# Side-chain substitutions in a minibinder against a bacterial DUF4440 protein

The site on this bacterial DUF4440 domain-containing protein poses a mixed chemical problem. A short helix, neighboring strands and flexible-looking loops place aromatic and aliphatic groups beside amides, hydroxyls and arginines, so a binder has to cover nonpolar surface while accommodating polar groups. The starting design, an 83-residue minibinder, meets the site mainly with its helices 2 and 3.

Target: MNQSTEAAKIPMRFQEAWNTHDMDAFGRLFHPDATFVNRFGSYWRGVNQIVTGHTGIHATIYRDSTLENDAPDVDTIADNAAILHFWSRLSAGDAHPAGPHQIDTLILAVVTLREGEWRIQALENVTLTNPMTGAVRLRS

Starting binder: MKNKSVEELREAFREALELLKELAKKDKDENAEAFVDEVEDVLEEFADVKNSEAFGKFVEEILEEAGKYFSEEEVKEVLKLFY

In silico complex, binder last:
């Protein structure tokens, strides 16, 4: 089995868990000791904090949101580890107080194979911004 | 929450989140703290939101979700900030 092929599926699994708003499925994306930096700079350590940090927004402002993730750039760094970079588009809906809008981010994910399962070991999420103004912008 | 401006609701909500964060820290409840962190981060992006009914609904939903992480008594304490 090609290990980089399985690692490359992580962005699709992330999208599916987000779009179903299934926080149990979302948590299964991560190793128990994973780390997560969200697009605002909040830093969570361990799958419990990661899930807790997402459960509220999936119950409220993002309950009708969707993600569209691109196929990742995959950099294999060991038999059991890869670095993924992929673009992610979040579409917020009417549940959001600001109304419908989109946000593009570039996600870096370190994914590792442990006990037969590829999962996220570390994730950082960077909002695409205008470097002159700091304003959020979309790709293209 | 009725008859409050967006700015009045925002200020009360910030105070509510500060209180909840202090309670989570006192209890050493890192999951409750992560919940408050996420809401605070998202709230900063609402600085320009002008629709007070939409914002008030958001606040109500967040306080309801807070019941998963905080006791009924703790949530009631926080609710006093809005009345």
């Amino acid at each position: 089995m090609n290990q980089s092929t399985e690692a490359a599926k992580i962005p699709m699994r992330f999208q599916e868990a987000w779009n179903t708003h299934d926080m149990d499925a979302f948590g299964r994306l991560f190793h128990p000791d994973a780390t997560f930096v969200n697009r605002f700079g909040s830093y969570w350590r361990g799958v419990n904090q990661i899930v807790t940090g997402h459960t509220g927004i999936h119950a409220t402002i993002y309950r009708d949101s969707t993600l569209e993730n691109d196929a990742p750039d995959v950099d294999t760094i060991a038999d059991n580890a890869a670095i993924l970079h992929f673009w992610s588009r979040l579409s917020a809906g009417d549940a959001h107080p600001a109304g419908p809008h989109q946000i593009d981010t570039l996600i870096l994910a370190v994914v590792t194979l442990r006990e037969g399962e590829w999962r996220i070991q570390a994730l950082e999420n960077v909002t695409l911004t205008n470097p002159m103004t700091g304003a959020v912008r979309l790709r293209s | 929450m009725k008859n409050k401006s967006v700015e009045e609701l925002r200020e009360a909500f910030r105070e509510a989140l500060e209180l909840l964060k202090e309670l989570a820290k006192k209890d050493k409840d890192e999951n409750a703290e992560a919940f408050v962190d996420e809401v605070e981060d998202v709230l900063e992006e609402f600085a320009d939101v002008k629709n007070s009914e939409a914002f008030g609904k958001f606040v109500e939903e967040i306080l309801e979700e807070a019941g998963k992480y905080f006791s009924e008594e703790e949530v009631k304490e926080v609710l006093k900030l809005f009345y």

All structures and binding outcomes here are predictions from modeled interfaces, not measurements. Each trial modifies the baseline, the best design up to that point.

## Contacts with the target helix

The first trial, Y69W, replaces a helix 3 tyrosine that rests on target Thr52. The predicted effect on binding is negligible, and the baseline stays. Tryptophan touches the same threonine, so its larger ring apparently adds little.

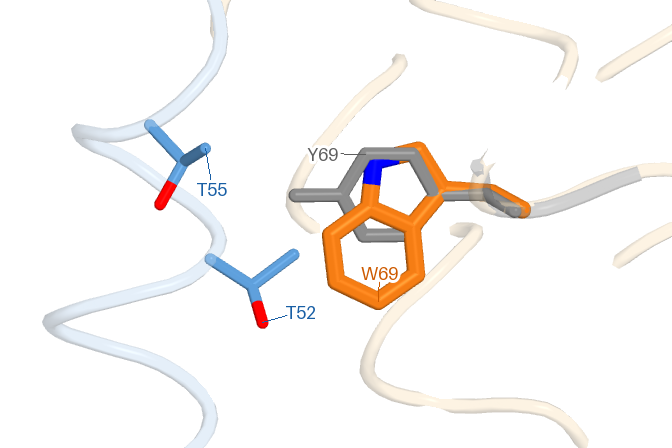
Y69W near target Thr52 and Thr55, with the old side chain gray, the new one orange and target residues blue. Here and below, any dashes link polar atoms that lie close in one sampled model; the description keeps to bonds found in a majority of the models.

E30D+A34H+A54S alters Glu30, hydrogen-bonded to target Gln49; Ala34, against target Gln49 and Thr52; and Ala54, which grazes target Pro97. With these substitutions, the binder is predicted to bind less strongly, and they are dropped. No reliable pose emerges. Histidine may crowd the target helix, but the combination leaves the cause unresolved.

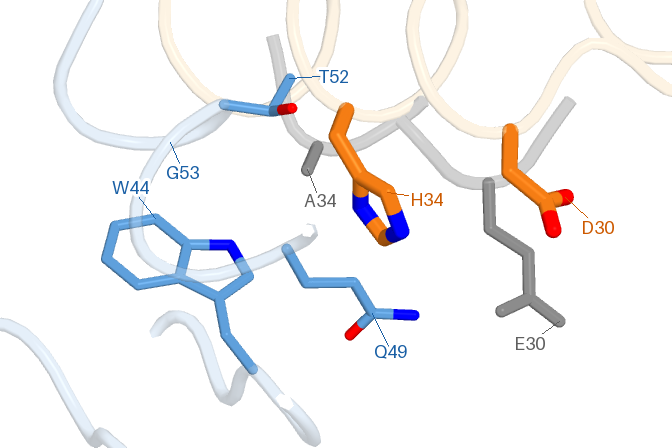
A34H and E30D near target Trp44, Gln49, Thr52 and Gly53.

A34L+E45P+V49A changes Ala34 again, along with Glu45, which forms a salt bridge with target Arg39 and touches Phe40, and loop residue Val49, against target Pro97 and Ala98. The set makes for a worse predicted binder and is discarded. Its placement is uncertain. Proline removes the charge pair and could disrupt helix 2, although its effect is not isolated.

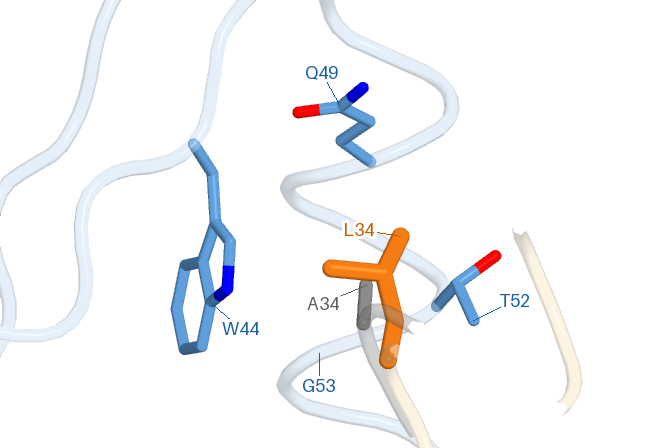
A34L beside target Trp44, Gln49, Thr52 and Gly53.

## The middle of helix 2

D37E lengthens an aspartate that only skims target Ser42 and Trp44. The modeled complex suggests tighter binding, and D37E enters the baseline. Glu37 hydrogen-bonds to Trp44, probably because the extra methylene brings its carboxylate within reach. Binder Glu45 also gains a hydrogen bond to target Tyr62.

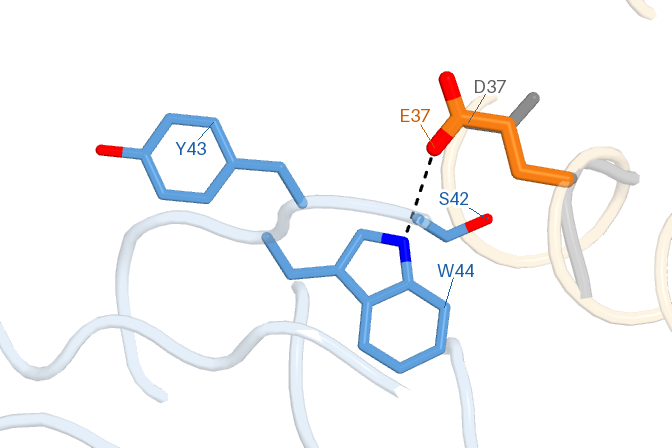
D37E beside target Ser42, Tyr43 and Trp44.

V42I enlarges a valine that lies against target Ile61. The change seems to hurt predicted binding and is not kept. With no dependable pose, contacts cannot explain the loss, though the space may be too tight for another carbon.

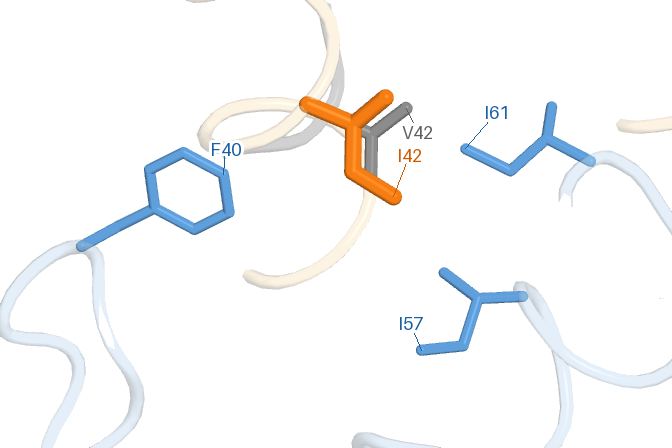
V42I near target Phe40, Ile57 and Ile61.

D41N neutralizes an aspartate that hydrogen-bonds to target Asn38 and Ser42 and touches Phe40. The prediction is essentially unchanged binding, so Asp41 stays. Asparagine keeps the Ser42 and Phe40 contacts, while the Asn38 bond and binder Glu37's bond to Trp44 disappear. A charge at position 41 appears dispensable.

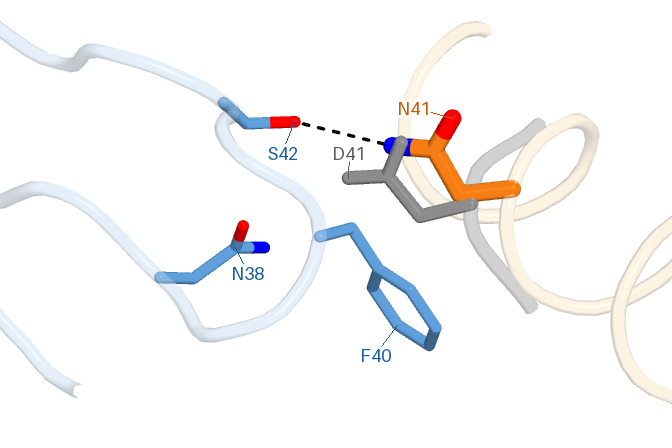
D41N beside target Asn38, Phe40 and Ser42.

D41I+E61Q+E65L replaces that same aspartate, the Glu61 paired with target Arg63, and Glu65, which brushes target Thr55, Gly56 and Ala59. This variant is expected to bind far less strongly and is set aside. It yields no trustworthy pose. Losing hydrogen bonds and a salt bridge together is a plausible cause.

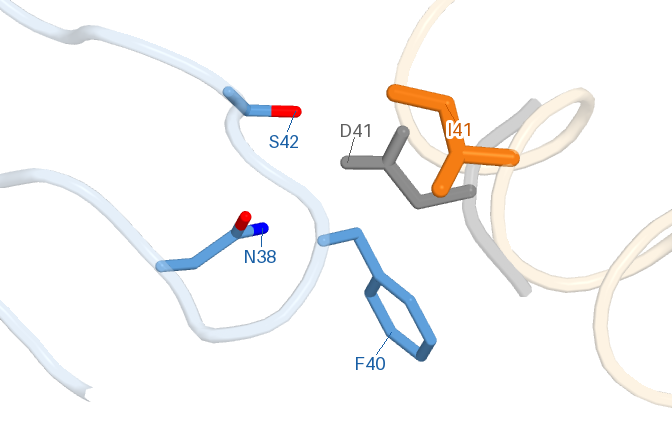
D41I near target Asn38, Phe40 and Ser42.

## Packing along helix 2

A34V adds branching to the alanine facing target Gln49 and Thr52. It makes for a much better predicted binder and joins the baseline. Valine keeps both neighbors and reaches target Trp44, while binder Glu37 engages target Ser42 and binder Glu65 settles against target Ala59. A compact branch probably fills space that alanine leaves empty. Leucine and histidine may be too large, but each appears only alongside other substitutions.

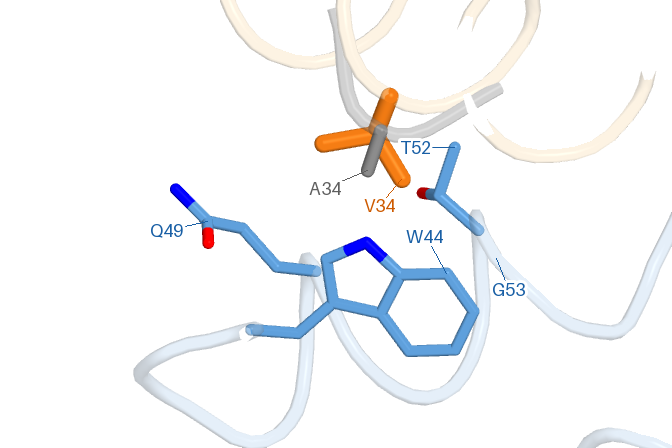
A34V among target Trp44, Gln49, Thr52 and Gly53.

V42A shortens the valine on target Ile61. The model suggests looser binding, and Val42 is retained. Alanine scarcely reaches Ile61, and binder Glu65 loses target Ala59. Since isoleucine also fares worse, this position seems to need a close match in size.

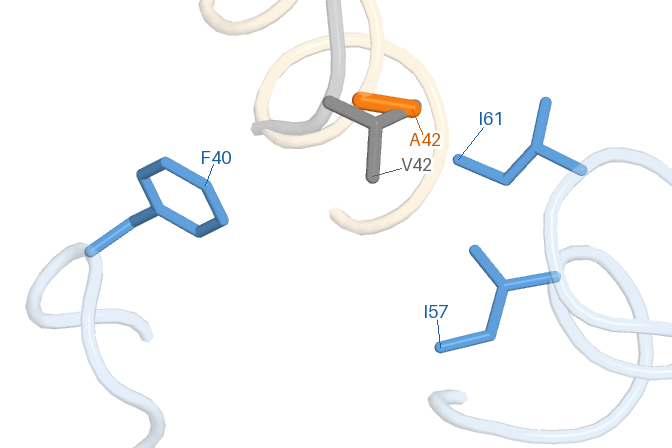
V42A near target Phe40, Ile57 and Ile61.

N31L+D41M+Y69W changes Asn31, now only marginally touching target Asn48 and Thr52; Asp41, bonded to target Asn38 and Ser42 beside Phe40; and Tyr69, on target Thr52. The combination seems to help predicted binding and becomes the baseline. Leu31 lies against Asn48, Gln49 and Thr52, Met41 against Phe40, and Trp69 against Thr52. Binder Glu38 takes over the hydrogen bonds to Asn38 and Ser42 and touches Phe40, while Glu37 releases Ser42 and Trp44.

Added nonpolar packing with the polar partners still satisfied may explain the gain. No single substitution can be credited, although Y69W alone does little in the starting design.

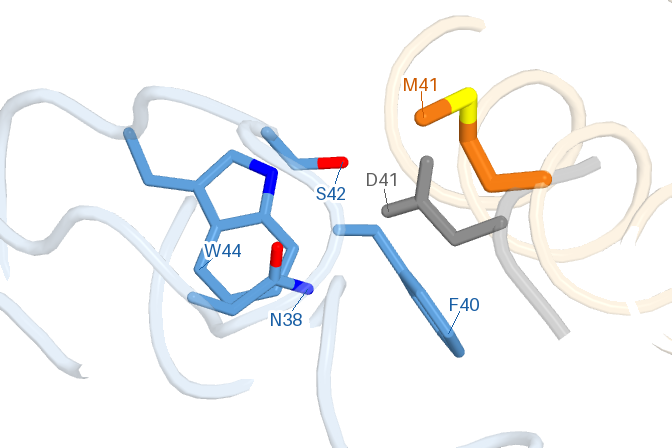
D41M beside target Asn38, Phe40, Ser42 and Trp44.

## The target loops and their surroundings

E30H+M41L+F46Q replaces Glu30, now barely reaching target Gln49; Met41, on target Phe40; and Phe46, against target Ile61, His96 and Pro97. Predicted binding is about the same, and the baseline stands. His30 finds no stable partner, Leu41 keeps Phe40, and Gln46 retains only Pro97. New backbone hydrogen bonds from binder Lys50 and Asn51 to Pro97 may offset the lost packing.

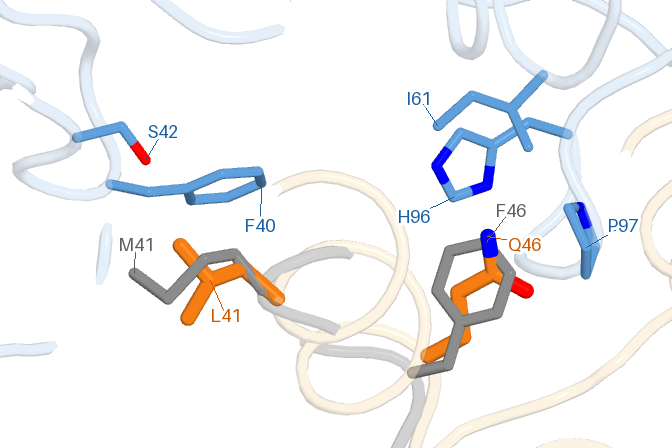
F46Q and M41L near target Phe40, Ser42, Ile61, His96 and Pro97.

F46H puts a smaller, polar ring in place of the phenylalanine touching target Ile61, His96 and Pro97. With this substitution, the binder is predicted to bind less strongly, so Phe46 remains. Histidine touches and hydrogen-bonds to His96 but leaves Ile61 and Pro97, and binder Phe58 loses target Thr60. The new bond evidently brings no net benefit, though these contacts alone do not establish why binding weakens.

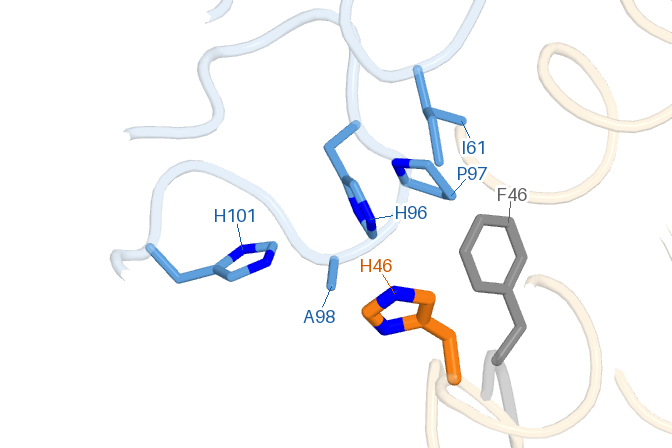
F46H near target Ile61, His96, Pro97 and Ala98.

F55Y adds a hydroxyl to a helix 3 ring that has only glancing contact with target Pro97. It makes for a far worse predicted binder and is rejected. No convincing pose results, and interface contacts do not explain the loss. The hydroxyl may disturb the binder's own packing.

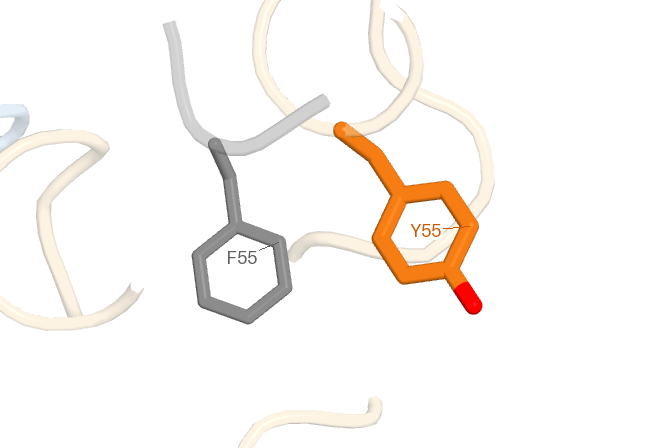
F55Y laid onto the baseline pose, with no target residue close enough to be drawn.

F58W enlarges the ring lying on target Thr60, Ile61 and Pro97. The modeled complex suggests little change in binding, and Phe58 stays. Tryptophan keeps Ile61 and Pro97 but gives up Thr60, so either aromatic appears to serve.

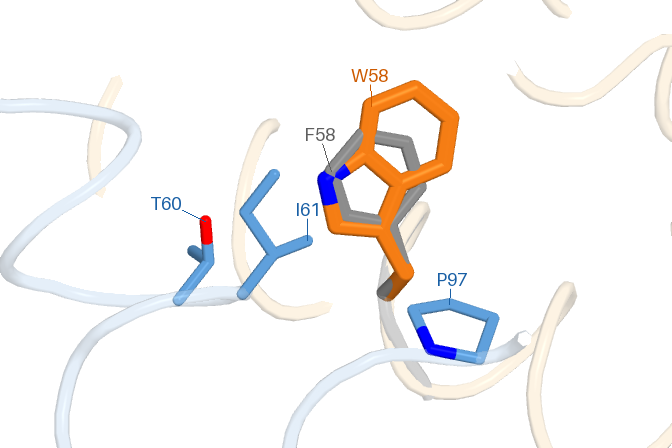
F58W against target Thr60, Ile61 and Pro97.

E38V+V49N+I62M alters Glu38, hydrogen-bonded to target Asn38 and Ser42 and touching Phe40 and Trp44; Val49, on target Pro97 and Ala98; and Ile62, on target Thr60. The set seems to hurt predicted binding severely and is not adopted. Val38 contacts target Gly53 and Gly56 instead, Asn49 bonds to the Pro97 backbone but loses Ala98, and Met62 keeps Thr60. Binder Glu37 regains its bonds to Ser42 and Trp44. Loss of the Glu38 network is a likely contributor, though it is not tested alone.

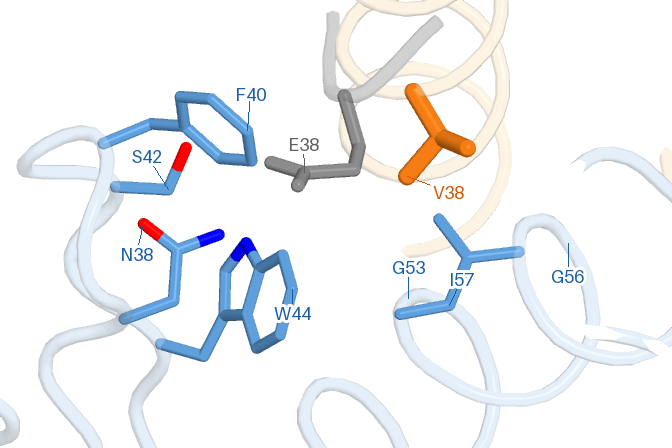
E38V near target Asn38, Phe40, Ser42, Trp44, Gly53 and Gly56.

F46N swaps the ring on target Ile61, His96 and Pro97 for a small amide. The predicted effect is minimal, and the baseline is kept. Asparagine merely grazes His96 and Ala98. The ring's packing therefore seems nonessential, and the contacts leave unexplained why histidine fares worse.

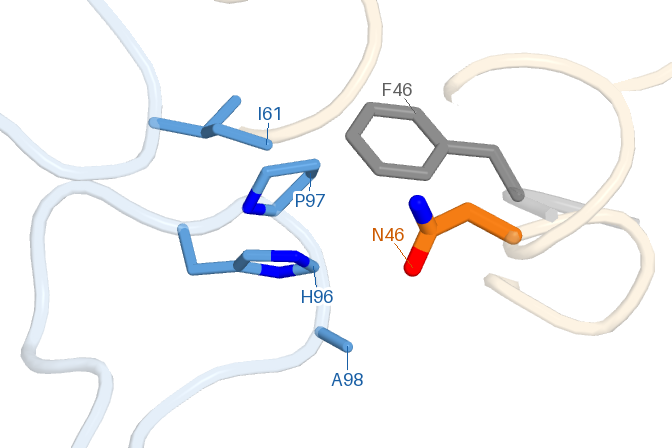
F46N near target Ile61, His96, Pro97 and Ala98.

## What the target asks of a binder

The best design carries N31L+A34V+D37E+D41M+Y69W. It is predicted to bind far better than the starting design, with a confidently modeled interface.

Final binder: MKNKSVEELREAFREALELLKELAKKDKDELAEVFVEEVEMVLEEFADVKNSEAFGKFVEEILEEAGKWFSEEEVKEVLKLFY

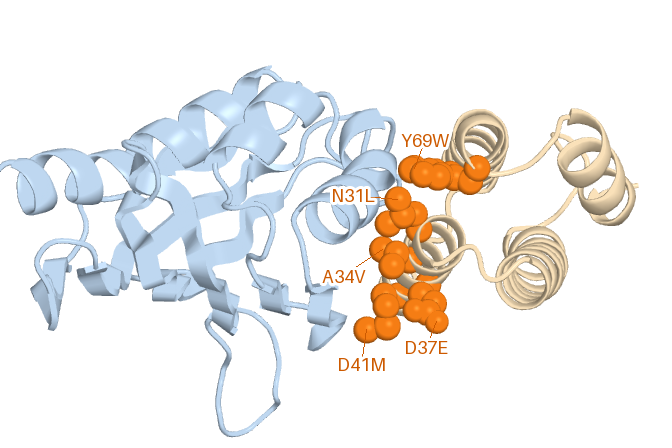
The final complex, with the target pale blue, the binder pale orange and the substituted side chains as orange spheres.

The predictions favor closely fitted nonpolar side chains along helix 2. The clearest cases are valine at binder position 34, against target Trp44, Gln49 and Thr52, and valine at 42, against target Phe40 and Ile61. Leu31 on the target helix and Met41 on Phe40 are supported as part of a combination. Binder Val49, an aromatic at 58, and Ile62 cover the loop surface around target Pro97, Ala98, Thr60 and Ile61.

The favored polar arrangement keeps binder Glu38 at target Asn38 and Ser42, Glu45 at Arg39, and Glu61 at Arg63, although each is removed only alongside other changes. Glutamate is favored over aspartate at 37, even though its hydrogen bonds do not persist in the final complex.

The predictions argue against alanine or isoleucine at 42, histidine at 46 and tyrosine at 55, and less directly against proline within helix 2. Larger rings at 58 or 69 offer no evident gain on their own.